Scientist: How does a nanobody grip a surface of strands and a loop, rich in acidic and polar side chains that water already solvates well? That is the problem at this site on the preprotein translocase subunit SecB from Bifidobacterium.

The target sequence is: MAKRIIQMGLISSHSTYDSDVLELSNAEFDVSVRQGVTEMKGQRWPLELELNLVIREKMDVSKKESMETAFEVTMRYRLELDDNEITTDALKKDVYAATWPYCRKDINAMFFLYQLPSPLLPFSIG

The starting nanobody is: QLQLVESGGGLVQAGGSLRLSCTASGFGHTMGWFRQGPGKEREFVASILVRSGDPYYADSVKGRFTISRDNAKNTLYLQMNSLKSEDTAVYYCAATDRPFSPRPEKYDYWGKGTRVTVSS

The two are predicted to dock like this:
């Protein structure tokens, strides 16, 4: 069931980057995204979305924990949809799909603020 | 001026365990443990992203060592189990505001180290 966003607003973000890694001329990068959505009882908004995104250097990727990280962000959003039910994983995935384009835009804006070229993030995840 | 002080090093028999502590005046974005064995360069052991708690381990210690932190006490821990003679080194606590890296030159703050000796 498709969900429509009524309200979505960034509450906080925490990001950091390593320009030495990002500026490697021949590097390929791997993008990892983790998302979570929870009910917010006692708040003015019904849901909170959390997104963590990591961009890592892709060269010789046999050992994930040894790869250099180029950029990392954790973002939290207040969120209200036309249907706020998230009782199943499928319903949570609908939230992630609906909200990803807005998260992607915010991450691109962070790269602008850091004076870095916009990252090539996927149009959809999942 | 972040200050880092390691403790908990000592002499232990192979197969044994030790727990290292690093008391910090504050945490960076990434906290880590490095070690330097006799005649070797400083090498990555383990790190943790302070906000998420996500750990990273060198392959040589994966499954044997566990990194953790106590944010209330500003203390970083390294639990070392199943110790081997090749784990003999001076262990250093390190901090950076950068994302995870296994390279020592990316870390801005260092402790003075604590010596671990693993005997046969």
């Amino acid at each position: 069931m498709a969900k429509r966003i009524i309200q979505m607003g960034l509450i906080s973000s925490h990001s950091t980057y390593d320009s030495d890694v990002l500026e490697l001329s021949n590097a390929e990068f791997d993008v990892s995204v983790r998302q979570g959505v929870t009910e917010m009882k006692g708040q003015r908004w019904p849901l909170e979305l959390e997104l963590n995104l990591v961009i890592r250097e892709k060269m010789d990727v046999s050992k994930k924990e040894s790869m250099e990280t180029a950029f990392e962000v954790t973002m939290r959003y207040r969120l209200e949809l036309d249907d706020n039910e998230i009782t199943t994983d499928a319903l949570k995935k609908d939230v992630y799909a609906a909200t990803w384009p807005y998260c992607r835009k915010d991450i691109n804006a962070m790269f602008f603020l850091y004076q870095l070229p916009s990252p090539l993030l996927p149009f959809s995840i999942g | 001026q972040l200050q880092l002080v390691e403790s908990g090093g000592g002499l232990v028999q192979a197969g044994g365990s030790l727990r290292l502590s690093c008391t910090a005046s504050g945490f960076g974005h990434t906290m880590g443990w490095f070690r330097q064995g006799p005649g070797k360069e400083r090498e990555f052991v383990a790190s943790i992203l302070v906000r998420s708690g996500d750990p990273y381990y060198a392959d040589s210690v994966k499954g044997r060592f566990t990194i953790s932190r106590d944010n209330a006490k500003n203390t970083l821990y390294l639990q070392m189990n199943s110790l081997k003679s090749e784990d003999t080194a001076v262990y250093y606590c390190a901090a950076t505001d950068r994302p995870f890296s296994p390279r020592p030159e990316k870390y801005d703050y260092w402790g003075k180290g604590t010596r671990v000796t693993v005997s046969s």

Colleague: Each polar group it buries needs a partner in place of water. All structures and binding outcomes here are predicted from modelled complexes, not measured. Numbering runs sequentially along each chain, without an antibody scheme.

Scientist: The first candidate is L49N, in the binder's CDR2 loop. The start has no reliable pose, so L49 has no contacts to describe. What happens?

Colleague: Computed binding goes up, making this the current lead. N49 hydrogen-bonds to target E72, on a strand. An amide can donate to a carboxylate and leucine cannot, which probably explains the gain.

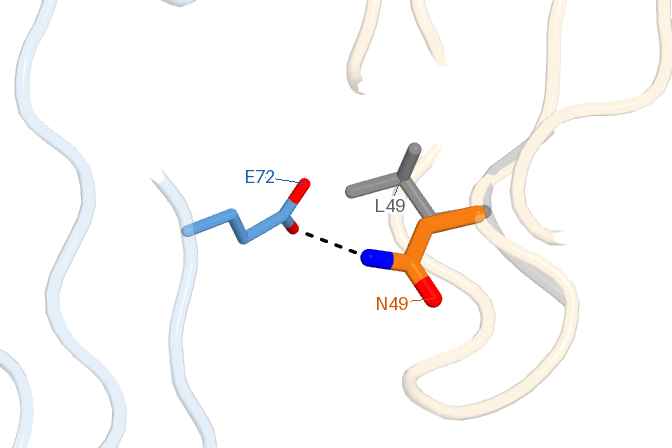
L49N beside target E72, with the old side chain gray, the new one orange and target residues blue. The close-ups each come from a single predicted structure, whose polar contacts are dashed; the description keeps to bonds found in a majority of the models.

Scientist: In CDR3, D97 makes a backbone hydrogen bond to target T16, and K106 forms salt bridges with target D18 and D20. What about D97T with K106I?

Colleague: It scores far below the current lead, with no dependable pose. Losing a positive charge beside two aspartates is a plausible cause, though the replacements are not separated.

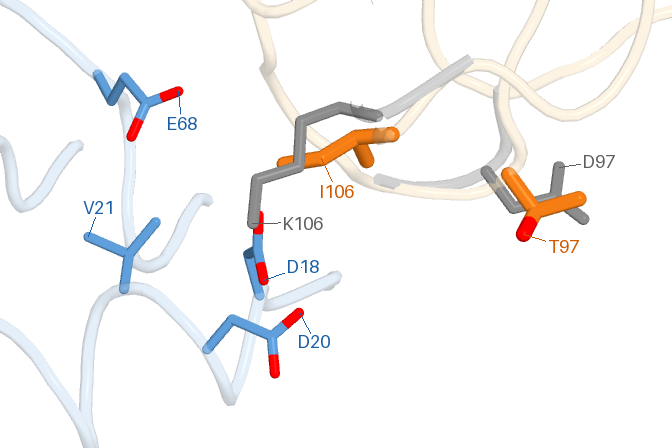
D97T and K106I laid onto the earlier pose, with target D18, D20, V21 and E68.

Scientist: Binder P99 rests against target T16, Y17, D18 and T69, while F100 pairs its backbone with that of T69. How do P99Q and F100Y fare together?

Colleague: Computed binding drops steeply, and the binder's placement becomes uncertain. Proline's ring may shape CDR3 for that backbone pairing, but the added tyrosine hydroxyl could also interfere.

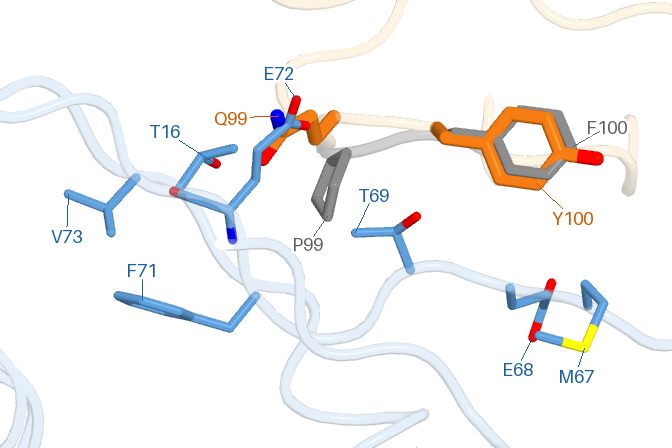
P99Q and F100Y laid onto the earlier pose, near target T16, E68 and T69.

Scientist: Binder R98 also forms salt bridges with target D18 and D20. What does R98H do?

Colleague: That candidate falls far below the current lead and cannot be placed reliably. Histidine is shorter and mostly neutral, so it probably cannot pair with those acids as arginine does.

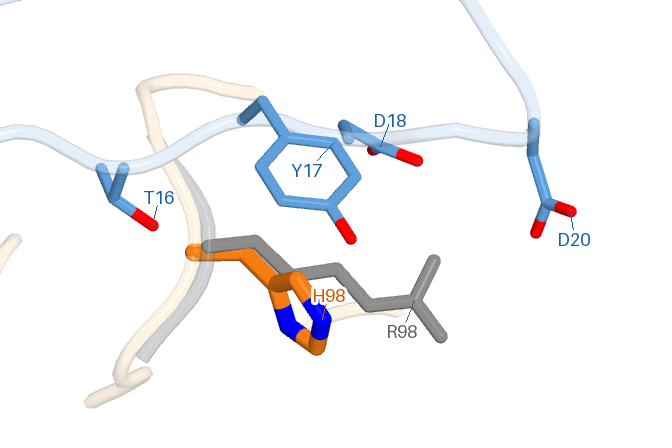
R98H with target T16, Y17, D18 and D20.

Scientist: And F100R alone, at the residue whose backbone bonds to target T69?

Colleague: Computed binding goes down, and no clear pose emerges. A backbone bond does not itself require phenylalanine, so that contact leaves the loss unexplained.

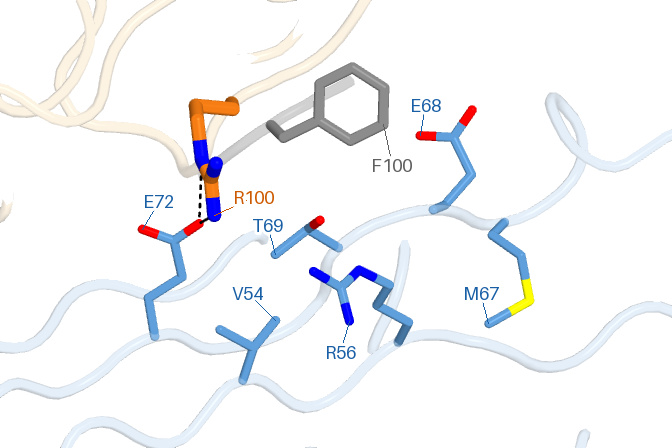
F100R with target R56, M67, E68 and T69.

Scientist: In CDR2, R51 lies against target H14 and hydrogen-bonds to it, while S52 just grazes target E72. What comes of R51S with S52R?

Colleague: The pair scores above the current lead, and both replacements carry forward. S51 only brushes target H14, E72 and T74. R52 forms a salt bridge with target E50 and lies against N52 and T74, although near the positive R34. The gain could come from these contacts or from removing bulk at binder position 51.

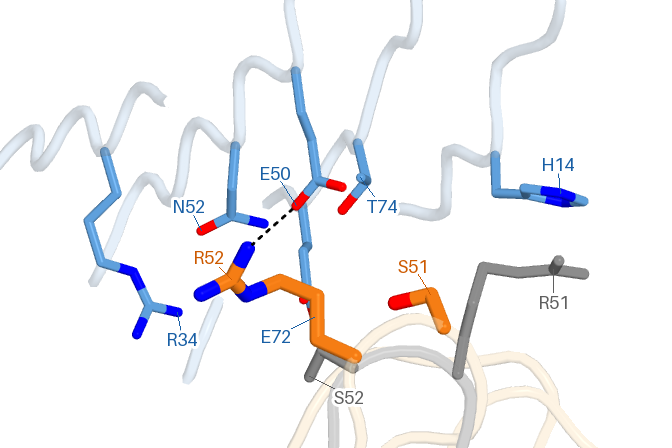
R51S and S52R with target H14, R34, E50, N52 and T74.

Scientist: In CDR1, H29 touches target T16 and hydrogen-bonds to E72. How does H29L compare?

Colleague: Computed binding goes down sharply, leaving no trustworthy pose. As at binder position 49, leucine offers target E72 no side-chain hydrogen bond, which is the likely problem.

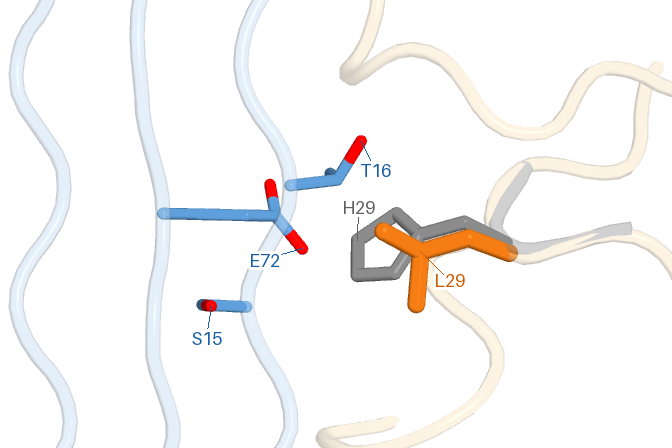
H29L with target S15, T16 and E72.

Scientist: Take R52K with R103H. Binder R52 pairs with target E50, and R103, in CDR3, lies along the target's loop residue E68 in a salt bridge.

Colleague: This scores far below the current lead, with its placement unresolved. Lysine keeps its charge while histidine largely loses it, so I suspect the E68 pairing, without being able to exclude position 52.

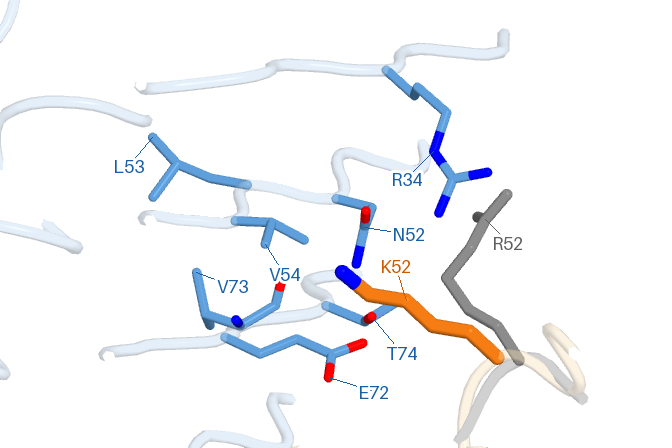
R52K laid onto the earlier pose, with target R34, N52, E72 and T74.

Scientist: What about S51E with D97M? Binder S51 hardly meets target H14, E72 and T74, and D97 has its backbone bond to T16.

Colleague: Computed binding is about the same, so the current lead stays. E51 gains a salt bridge with target R76, and M97 keeps the backbone bond. Position 97 seems to contribute through its main chain, though opposing effects could be cancelling.

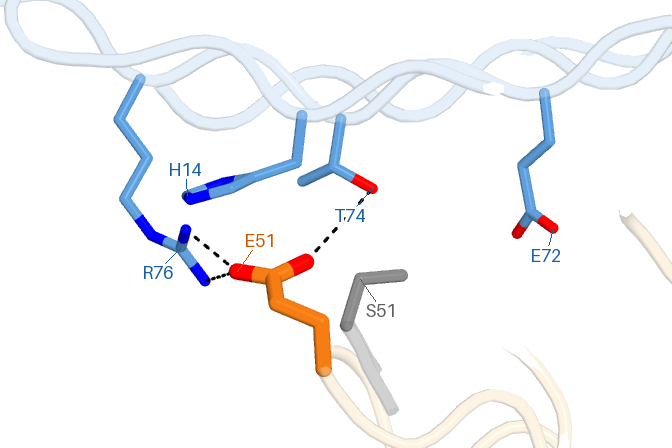
S51E with target H14, E72, T74 and R76.

Scientist: S51N changes that same lightly engaged serine, and comes with R98I. In the current lead, R98 forms a salt bridge with target D18. What is predicted?

Colleague: A large fall in computed binding, without a credible pose. Isoleucine cannot pair with aspartate, and since R98H alone is so costly, position 98 is the likelier cause.

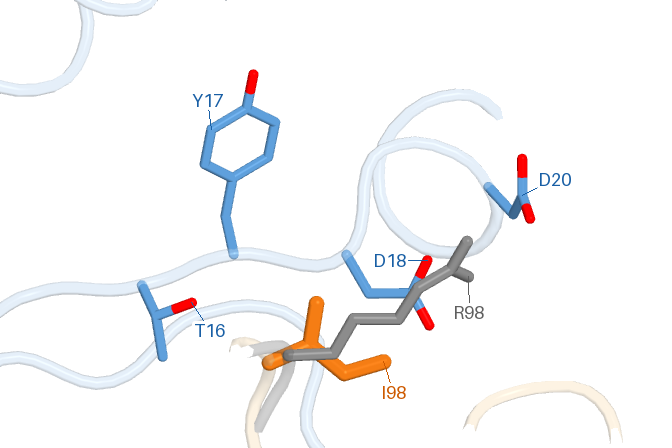
R98I laid onto the earlier pose, with target T16, Y17, D18 and D20.

Scientist: Now R52V with R103K. Binder R52 pairs with target E50, touches N52 and T74 and sits near R34, while R103 pairs with target E68.

Colleague: Computed binding rises, and this becomes the current lead. V52 rests on target T74, giving up both the E50 bridge and the like-charge encounter with R34. K103 keeps the packing and salt bridge with target E68, and binder K106 trades target D20 for E68. Less repulsion or better charge pairing could be responsible, so neither replacement gets sole credit.

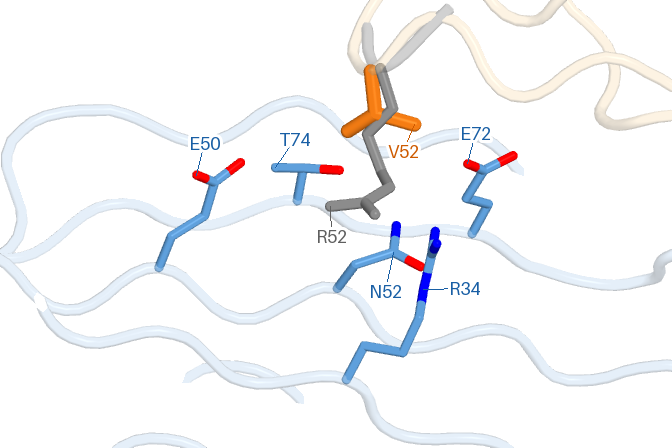
R52V with target R34, E50, N52 and T74.

Scientist: What does P99L do on its own, where the proline nestles against target T16, Y17, D18 and T69?

Colleague: It scores far below the current lead. Leucine touches target T16, Y17, T69, A70 and F71, and binder R98, F100 and P102 gain contacts with target D20, M67 and M59, respectively. But target T16 loses its packing with binder H29 and its backbone bond with D97. Proline probably holds the loop in a shape that matters more than the added contacts.

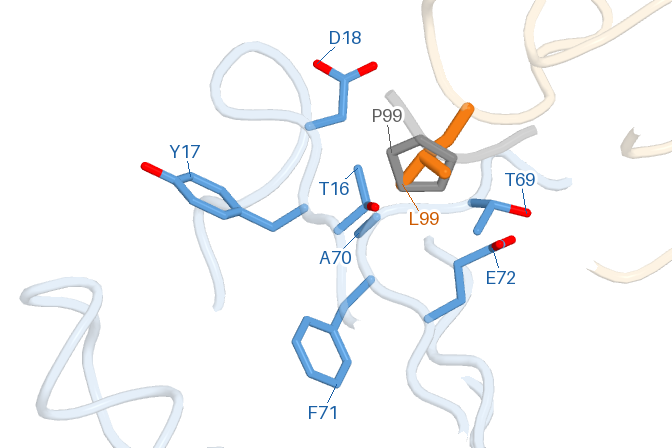
P99L with target T16, Y17, D18, T69, A70 and F71.

Scientist: Consider N49L with K106R. Binder N49 hydrogen-bonds to target E72, and K106 now bridges target D18 and E68.

Colleague: Computed binding goes far down, and the pose is no longer reliable. Restoring leucine undoes the favorable L49N replacement, which may be enough. Arginine keeps the charge at 106, and its own effect is unknown.

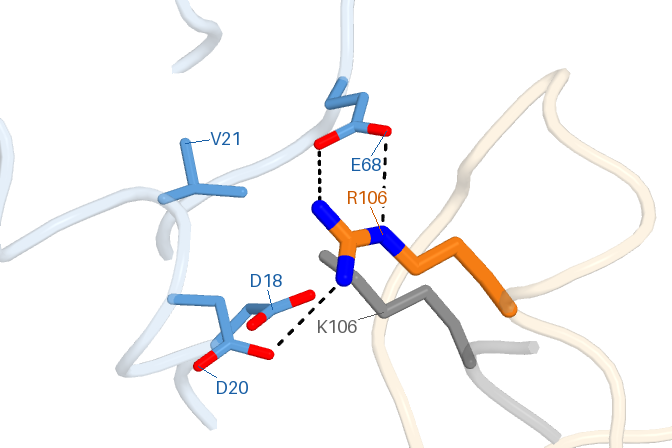
K106R with target D18, D20, V21 and E68.

Scientist: And V52S, replacing the valine that rests on target T74?

Colleague: It scores roughly level with the current lead, which keeps valine. S52 only skims target R34, N52 and T74. Elsewhere, binder S51 settles against target H14, P99 touches E72, and F100 makes a backbone bond to E72. Binder D54 is no longer close to that acid, and R98 loses its packing on target D18. Valine's contact seems dispensable, or these shifts compensate.

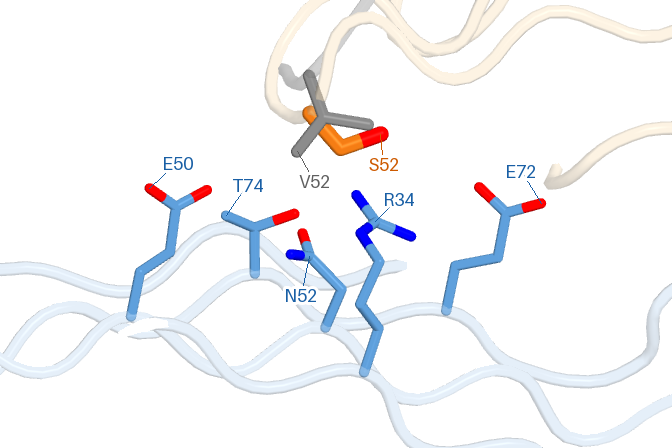
V52S with target R34, N52, E72 and T74.

Scientist: In CDR3, S101 touches and hydrogen-bonds to target E68, and P102 leans on target S66. What follows from S101H with P102E?

Colleague: The candidate lands far below the current lead, with no well-defined placement. Histidine may be too bulky for serine's spot, while glutamate removes a rigid ring and brings negative charge toward an acidic surface. Either could account for it.

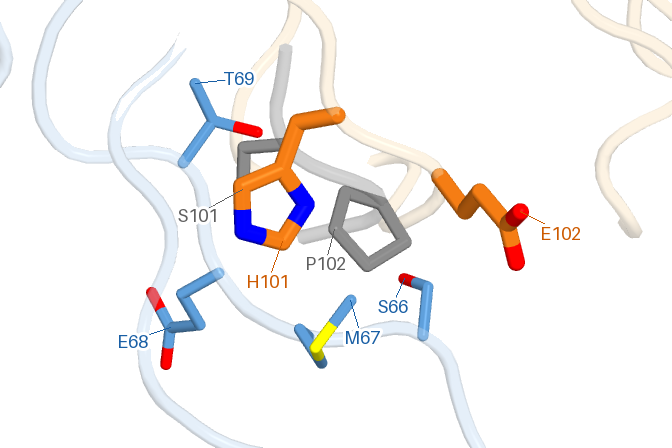
S101H and P102E with target S66, M67, E68 and T69.

Scientist: Which design comes out best overall?

Colleague: The one carrying L49N, R51S, S52V and R103K relative to the start. Its computed binding is far above the start's, and its predicted interface is moderately confident.

Its sequence is: QLQLVESGGGLVQAGGSLRLSCTASGFGHTMGWFRQGPGKEREFVASINVSVGDPYYADSVKGRFTISRDNAKNTLYLQMNSLKSEDTAVYYCAATDRPFSPKPEKYDYWGKGTRVTVSS

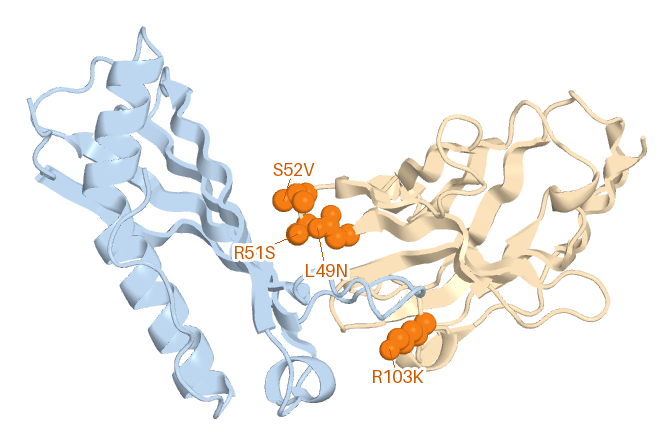
The whole final complex, with the target pale blue, the binder pale orange and side chains that differ from the start as orange spheres.

Scientist: So what does this target want from a binder?

Colleague: The predictions favor partners for its acids. Binder H29 and N49 offer hydrogen bonds to target E72, and positive side chains at 98, 103 and 106 meet target D18 and E68. They also favor keeping the middle of CDR3: proline at 99 against the strand around target T16, phenylalanine at 100 with its backbone paired to T69, and the S101 and P102 pair against target E68 and S66. Binder D54 pairs with target R34 but lies near E72, and no candidate tests it.

Binder positions 51, 52 and 97 look more tolerant. The predictions disfavor leucine at 29 or 49, loss of positive charge facing the acids, and replacing P99, even when the larger side chain reaches more of the target.